How does a nanobody grip a surface built mostly from β-strands, where exposed backbone, hydrophobic side chains and charged groups lie side by side? Its loops must replace water with something chemically suitable at each spot. The target here is a bacterial large polyvalent protein associated domain-containing protein, possibly just one domain of it. No experiment stands behind the structures or binding outcomes below; all are predictions.

Target sequence: MSEQKCRKVYVPVNLDVDAEGNIRPRLIRWIDGRVYEIDRLKHKCRAASTKVGGCGIRYTVMIGGHESFLYNEDEKWFVEAKEQCL

Starting nanobody: EVQLVESGGGLVQPGGSLRLSCAASGFTFRYFAMGWFRQAPGQEREFVALIRAIDGSTDYSDSAKGRFTISRDNAKNTVYLQMNSLKPEDTGVYFCAAENIVFHGPSEDEVNYWGQGTQVTVSS

Modelled complex:
């Protein structure tokens, strides 16, 4: 396993938005067509991505039993993707 | 609770074969790359083989190429290591490993979950 640079990858997401405007991310559609279901939202805060640059609201989500970051940068959603999985 | 449980280790003569299994639970198996590492006494744990979640592609250490084959069965949540042409140098504890999916998160570790290990001893 080589240490490898992340890439900023903007992704389609499916969101639930309630009547008060609260956003709950439901899934991420990956570039190869796979769908990664988001089991739950653990936390959100304003943050910058030091790995790939950019800032916005960082959602800490459970995907497949593991924590991942999903960023909402001015209504564009991105992840810090592992280079070897592109 | 995540569990990785290895089995299939044992004592074998040089030139023999073993098949290791690792049963996984507590996470969405098909989202994870799965791998095998080994550790001889007094040595650092070293990479042996990896099979990726997305395309099922594999990587092997130089010492494993041509002799070992990693495979996975997503329906059984199990990863396998077929070890052929075993040598005394292959002796060690073999650990199953799971590496998280495509996306980085709070953890900086490349391997997210480790099994307890199974002993492989190659000697006459």
């Amino acid at each position: 396993m080589s240490e490898q640079k992340c890439r900023k990858v903007y992704v389609p997401v499916n969101l639930d938005v309630d009547a008060e405007g609260n956003i709950r991310p439901r899934l991420i559609r990956w570039i190869d067509g796979r769908v990664y279901e988001i089991d739950r939202l653990k936390h959100k805060c304003r943050a910058a991505s030091t790995k790939v640059g950019g800032c916005g609201i960082r959602y800490t989500v459970m995907i497949g039993g593991h924590e991942s970051f999903l960023y909402n940068e001015d209504e564009k959603w991105f992840v810090e993707a592992k280079e070897q999985c592109l | 609770e995540v569990q990785l449980v290895e089995s299939g280790g044992g004592l074998v003569q040089p030139g023999g074969s073993l098949r290791l299994s690792c049963a996984a639970s507590g996470f969405t198996f098909r989202y994870f790359a799965m791998g095998w590492f080994r550790q001889a006494p007094g040595q650092e744990r070293e990479f042996v083989a990896l099979i990726r979640a997305i395309d099922g592609s594999t990587d092997y250490s130089d010492s494993a190429k041509g002799r070992f084959t990693i495979s996975r069965d997503n329906a059984k949540n199990t990863v396998y290591l077929q070890m052929n042409s075993l040598k005394p140098e292959d002796t060690g504890v073999y650990f199953c490993a799971a590496e998280n999916i495509v996306f980085h998160g709070p953890s900086e570790d490349e391997v997210n979950y480790w099994g307890q290990g199974t002993q492989v001893t190659v000697s006459s």

Residues are numbered sequentially along each chain, not by an antibody scheme. Each round mutates the reference, meaning the best design so far, and is compared with it.

Round 1 makes G105D in the binder's CDR3, where glycine only grazes target E67, S68 and F69. The variant is predicted to bind worse. It has no reliable pose, but repulsion between the new carboxylate and target E67 is a plausible cause.

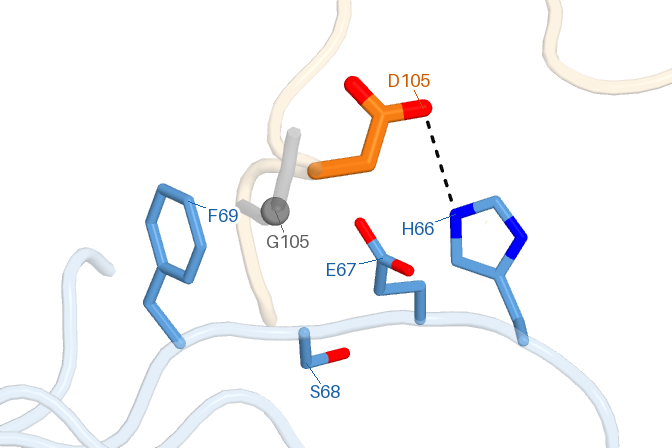
G105D beside target H66, E67, S68 and F69, with the old residue gray, the new one orange and the target's residues blue. In every panel, a dashed line is a polar contact in that particular model; the text counts only contacts that most of the models share.

Round 2 makes N112D in CDR3, at an asparagine that rests against target H66 and hydrogen-bonds to it. The predicted effect is positive, and the variant becomes the reference. Aspartate keeps both interactions, while binder F32 gains contact with target G64 and the backbone of binder F103 bonds to target H66. A carboxylate may be a better partner for this histidine than a neutral amide.

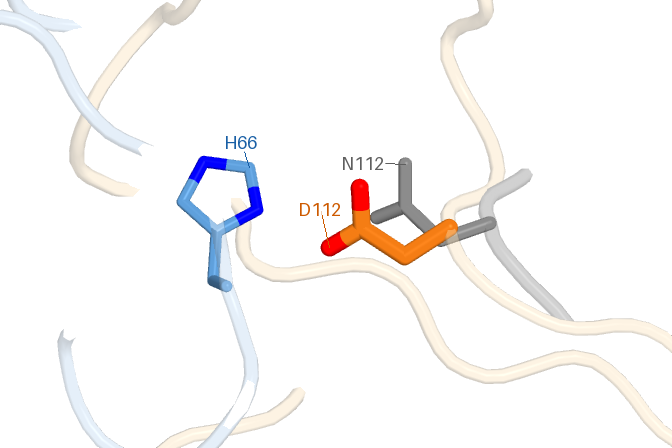
N112D beside target H66.

Round 3 makes Y31E in CDR1. The tyrosine lies against target Y36, I63 and G64 and hydrogen-bonds to the backbone of target E37. This variant is expected to be a weaker binder. The pose shifts, leaving the glutamate with only a backbone hydrogen bond to target R34, and binder T28 and F32 lose target G64. New contacts elsewhere apparently cannot replace the packing of the aromatic ring.

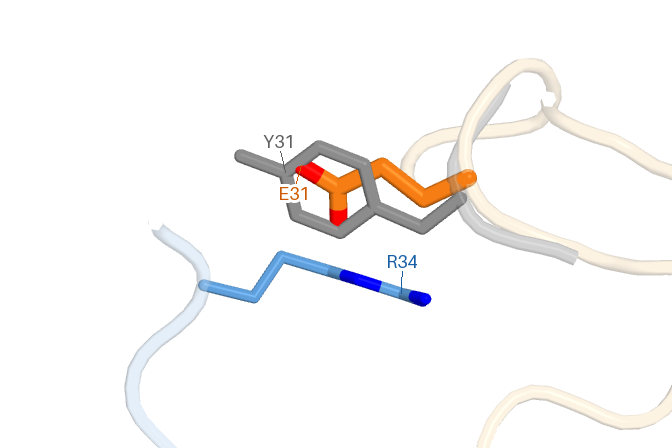
Y31E near target R34, with the old binder laid onto the new pose.

Round 4 makes V102P in CDR3. The valine touches target W30, Y36 and C85 and shares a backbone hydrogen bond with target K82. By the model, the variant is less likely to bind. Proline keeps these contacts, but the pose moves, separating binder T28 from target G64 and binder Y31 from target Y36. Its rigid ring may reshape CDR3 at the expense of CDR1.

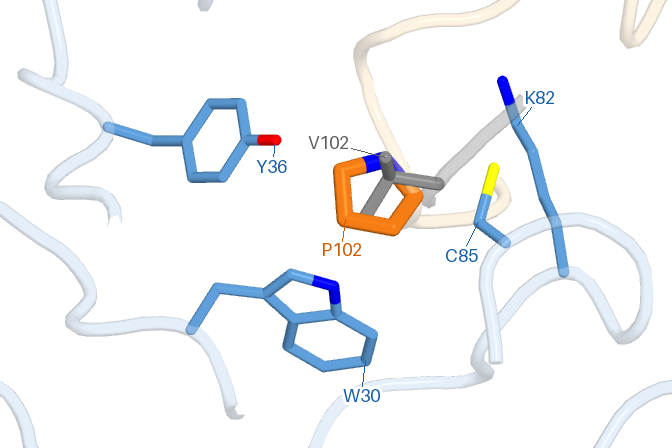
V102P among target W30, Y36, K82 and C85.

Round 5 pairs I54T in CDR2 with G105Y. The isoleucine leans on target R34, and the glycine skims target H66 through F69. The predicted effect is strongly negative, and no dependable pose emerges. Tyrosine may be too bulky, or threonine may give up useful packing; the pair cannot separate these causes.

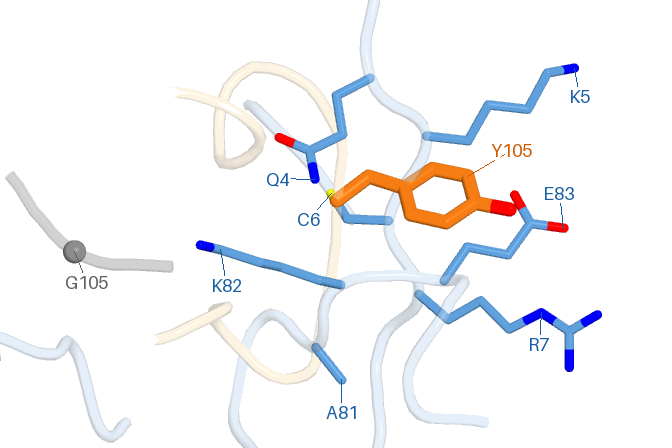
G105Y laid onto the earlier design's pose, with target Q4 through R7 and A81 through E83.

Round 6 combines F103L and Y113L in CDR3. The phenylalanine nestles among target I28, W30, Y36, I63 and V79, while the tyrosine touches target G65 and bonds to its backbone. The variant is predicted to bind much worse and cannot be placed with confidence. Leucine may underfill the hydrophobic patch, though losing the tyrosine hydroxyl could also matter.

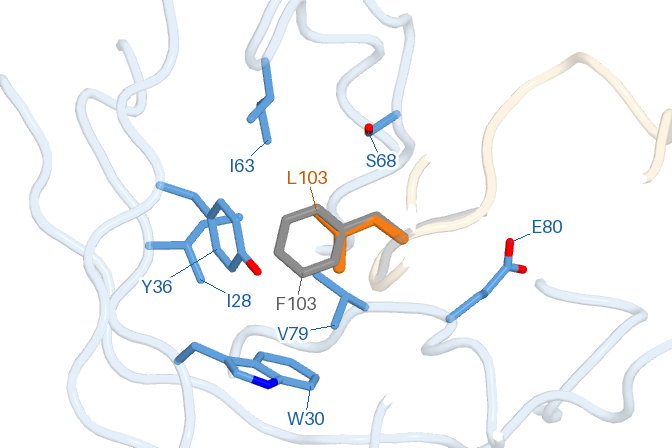
F103L with target I28, W30, Y36, I63 and V79.

Round 7 combines I101T and F103Y in CDR3. In the reference, the isoleucine touches target C85 and the phenylalanine occupies the hydrophobic patch. A much weaker binder is expected, and its pose is uncertain. Burying a hydroxyl among nonpolar groups could be costly, but the threonine's share is unknown.

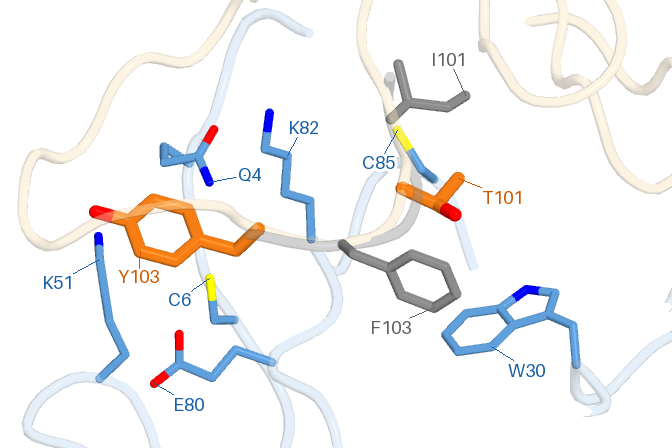
F103Y and I101T with target C6, W30, K51, E80, K82 and C85.

Round 8 joins F103L with H104F. Next to the phenylalanine's patch, the histidine contacts target Q4, C6, E80 and K82, and its backbone pairs with those of target F69 and E80. The model finds this variant far less likely to bind and offers no trustworthy pose. Reshaping two adjacent side chains may disturb both the packing and the backbone pairing.

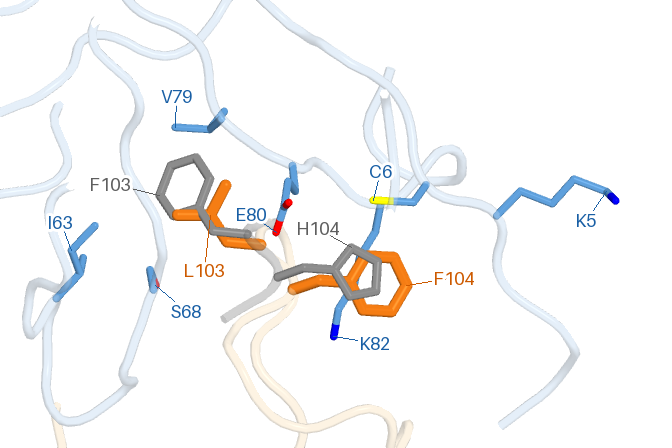
H104F and F103L with target C6, I63, S68, V79, E80 and K82.

Round 9 makes N100L in CDR3. The asparagine sits against target H66, and its backbone bonds to target K82. The predicted effect is large and negative. In a shifted pose, the leucine's backbone bonds to target Y36 instead, while binder T28 and Y31 lose contacts. A small polar side chain may be needed to seat the loop beside the histidine.

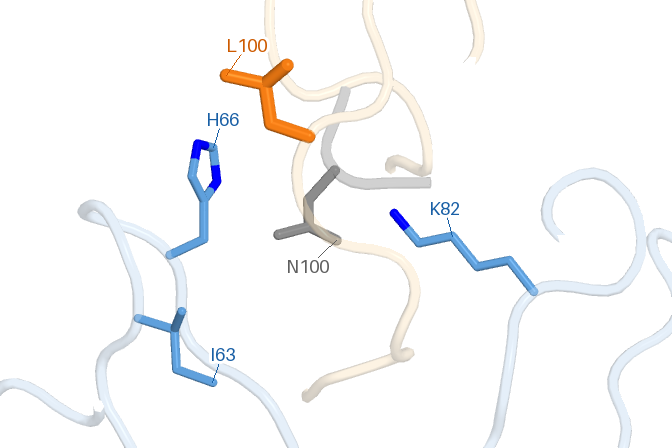
N100L near target I63, H66 and K82.

Round 10 makes N100R, replacing the same asparagine beside target H66. The variant is predicted to bind far worse, with no reliable pose to inspect. Since both a hydrophobic and a cationic replacement fare badly, asparagine's compact, neutral amide probably suits this spot.

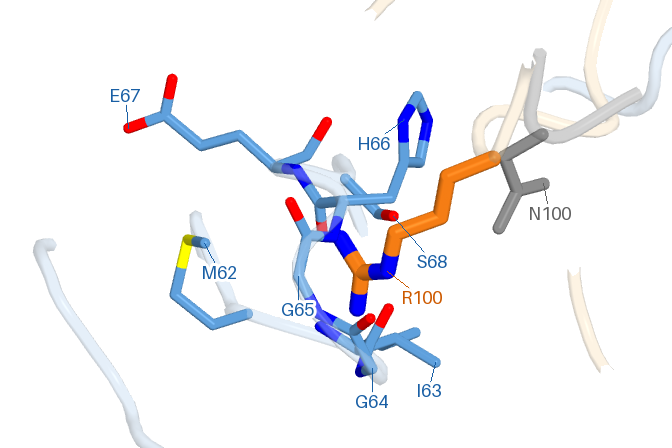
N100R laid onto the earlier design's pose, with target M62 through S68.

Round 11 makes E110D in CDR3, where glutamate only brushes target Q4 and K82. Predicted binding is essentially unchanged, so the reference stays. Aspartate remains in faint contact with target K82. Shortening a peripheral side chain while keeping its charge seems to matter little.

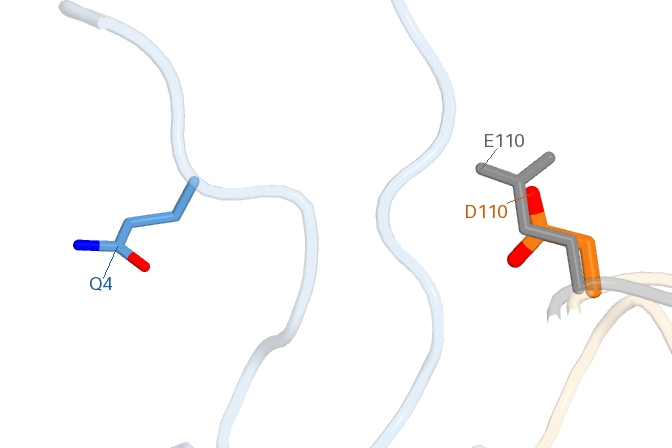
E110D near target Q4.

Round 12 makes F32Q in CDR1, where the ring lies over target G64 and H66. The variant is expected to be a much weaker binder. Its placement is unresolved, but a flexible polar amide is probably a poor substitute for a flat hydrophobic face.

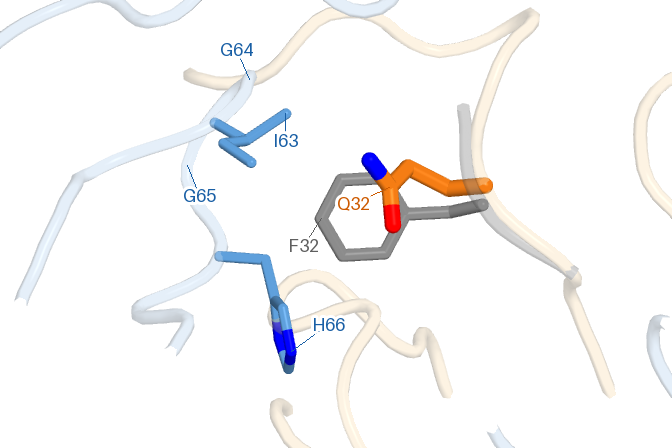
F32Q laid onto the earlier design's pose, with target I63 through H66.

Round 13 combines H104P and D112T. The histidine pairs with the backbone of target F69 and E80, and the aspartate bonds to target H66. By the model, binding is much less likely, and no clear pose results. Proline has no backbone NH to donate, and threonine removes the carboxylate, so either mutation could be responsible.

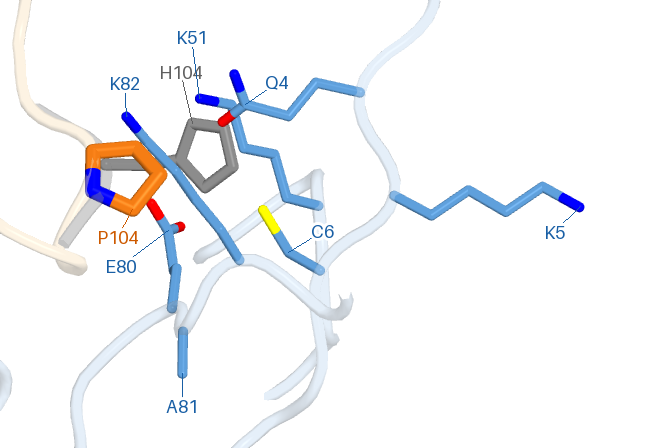
H104P with target Q4, C6, K51, E80 and K82.

Round 14 makes F32H, again at the ring covering target G64 and H66. The predicted effect is strongly negative, with no credible pose. Taken with glutamine, this suggests that aromaticity alone is insufficient and that phenylalanine's size or hydrophobicity matters.

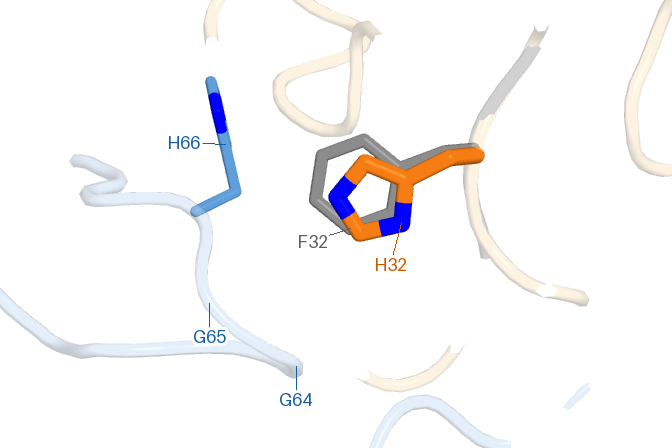
F32H laid onto the earlier design's pose, with target G64, G65 and H66.

Round 15 makes I101E, at the isoleucine touching target C85. The variant is predicted to bind better and becomes the reference, carrying N112D along. Glutamate makes only glancing contact with target K82 and C85, while binder H104 gains a backbone hydrogen bond to target S68. Attraction to the lysine may help, but the direct contacts do not clearly explain the gain.

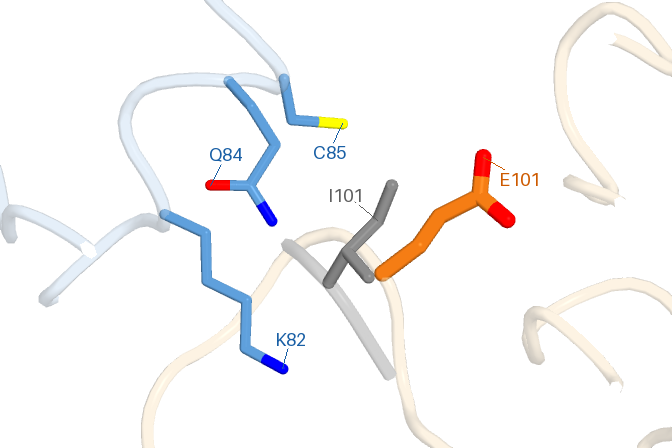
I101E near target K82, Q84 and C85.

Round 16 combines Y31M and F103Y. Both original rings press against target Y36 and I63, and the phenylalanine also reaches target I28, W30 and V79. A far weaker binder is expected, and the pose is indeterminate. Losing one ring and adding a hydroxyl to the other may spoil their shared hydrophobic contact, though neither effect is isolated.

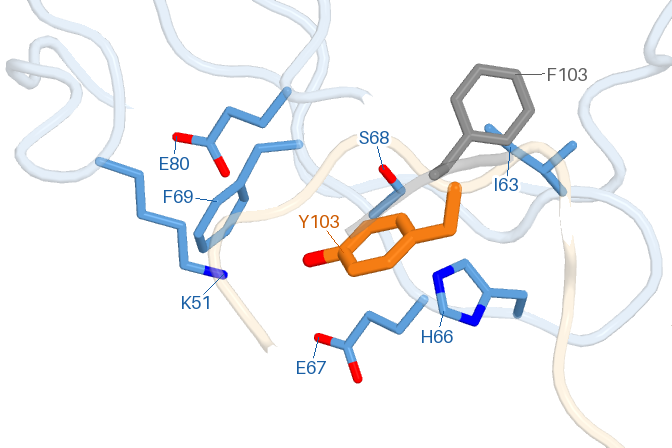
F103Y laid onto the earlier design's pose, with target K51, I63, H66 through F69 and E80.

Round 17 combines H104L and P106V in CDR3. The histidine now touches target C6, E80, A81 and K82, with hydrogen bonds to target K5, S68 and E80; the proline rests on target E67 and F69. The model rates this variant more likely to bind, and both mutations enter the reference. Leucine contacts target C6, K51 and E80 and keeps the backbone bonds to S68 and E80. Valine lies along target E67 through F69 and pairs with the E67 backbone, while binder Y31 gains a bond to the backbone of target V35. Freeing an NH by replacing proline is an appealing explanation, but the credit belongs to the pair.

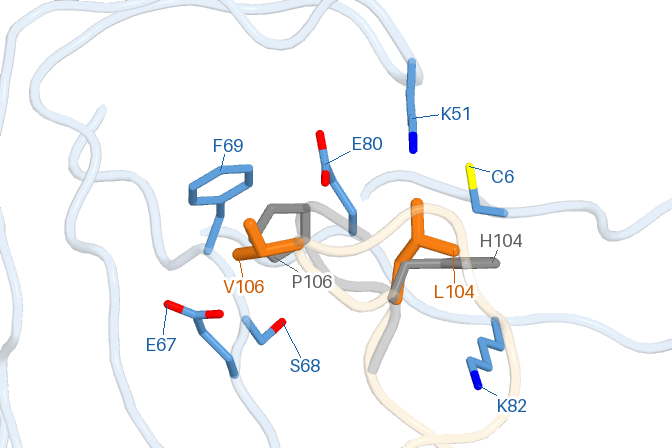
H104L and P106V with target C6, K51, E67, S68, F69 and E80.

Round 18 makes G105N, where glycine now lightly touches target H66 and E67. The predicted effect is about neutral, and the reference keeps glycine. Asparagine settles against target H66, and binder E108 forms a salt bridge with target K51, without evident benefit. A side chain can apparently fit here, so aspartate's earlier penalty may reflect its charge, although the surrounding loop has since changed.

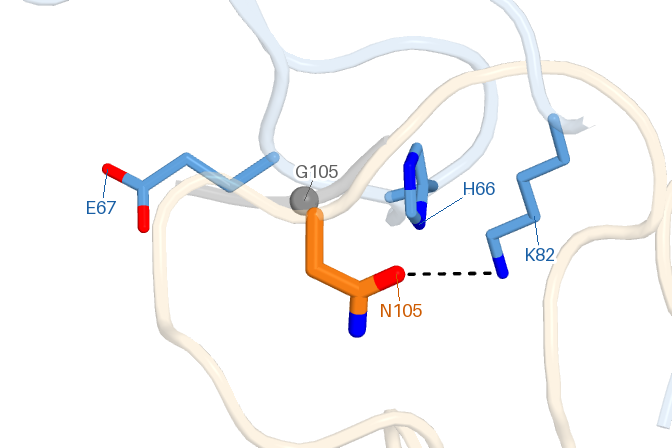
G105N near target H66, E67 and K82.

The best design overall is that of round 17, which carries I101E, H104L, P106V and N112D. It has a confidently modelled interface and is predicted to bind far better than the start.

Final nanobody: EVQLVESGGGLVQPGGSLRLSCAASGFTFRYFAMGWFRQAPGQEREFVALIRAIDGSTDYSDSAKGRFTISRDNAKNTVYLQMNSLKPEDTGVYFCAAENEVFLGVSEDEVDYWGQGTQVTVSS

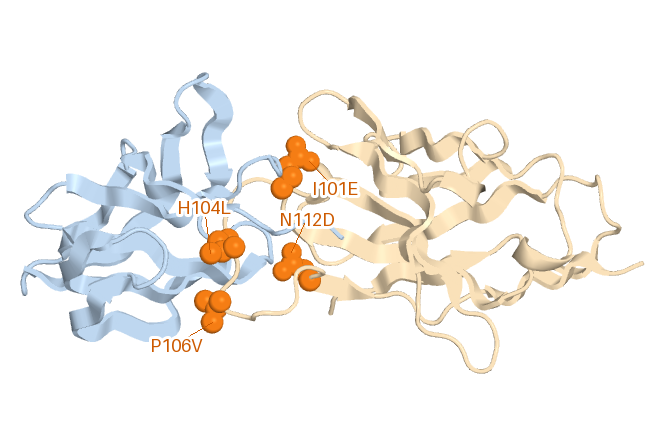
The whole final complex, with the target pale blue, the binder pale orange and the side chains that differ from the start as orange spheres.

Against this target, the predictions favor a CDR3 that combines hydrophobic packing with backbone hydrogen bonds. Binder V102 and F103 cover the patch around target W30 and Y36, while L104 and V106, favored as a pair, bond to the backbones of target E80 and E67. Around target H66, the preferred binder residues are a compact amide at 100, a carboxylate at 112 and phenylalanine at 32, with neighboring Y31 extending the aromatic contact to target Y36 and I63. At the binder's periphery, glutamate is favored at 101, either acid serves at 110, and glycine or asparagine suits 105.

The predictions argue against binder mutations that put glutamate at 31, polar residues at 32, leucine or arginine at 100, proline at 102 or aspartate at 105. Binder F103 is also best kept: every variant that replaces it is predicted to bind far worse, although each carries a second mutation.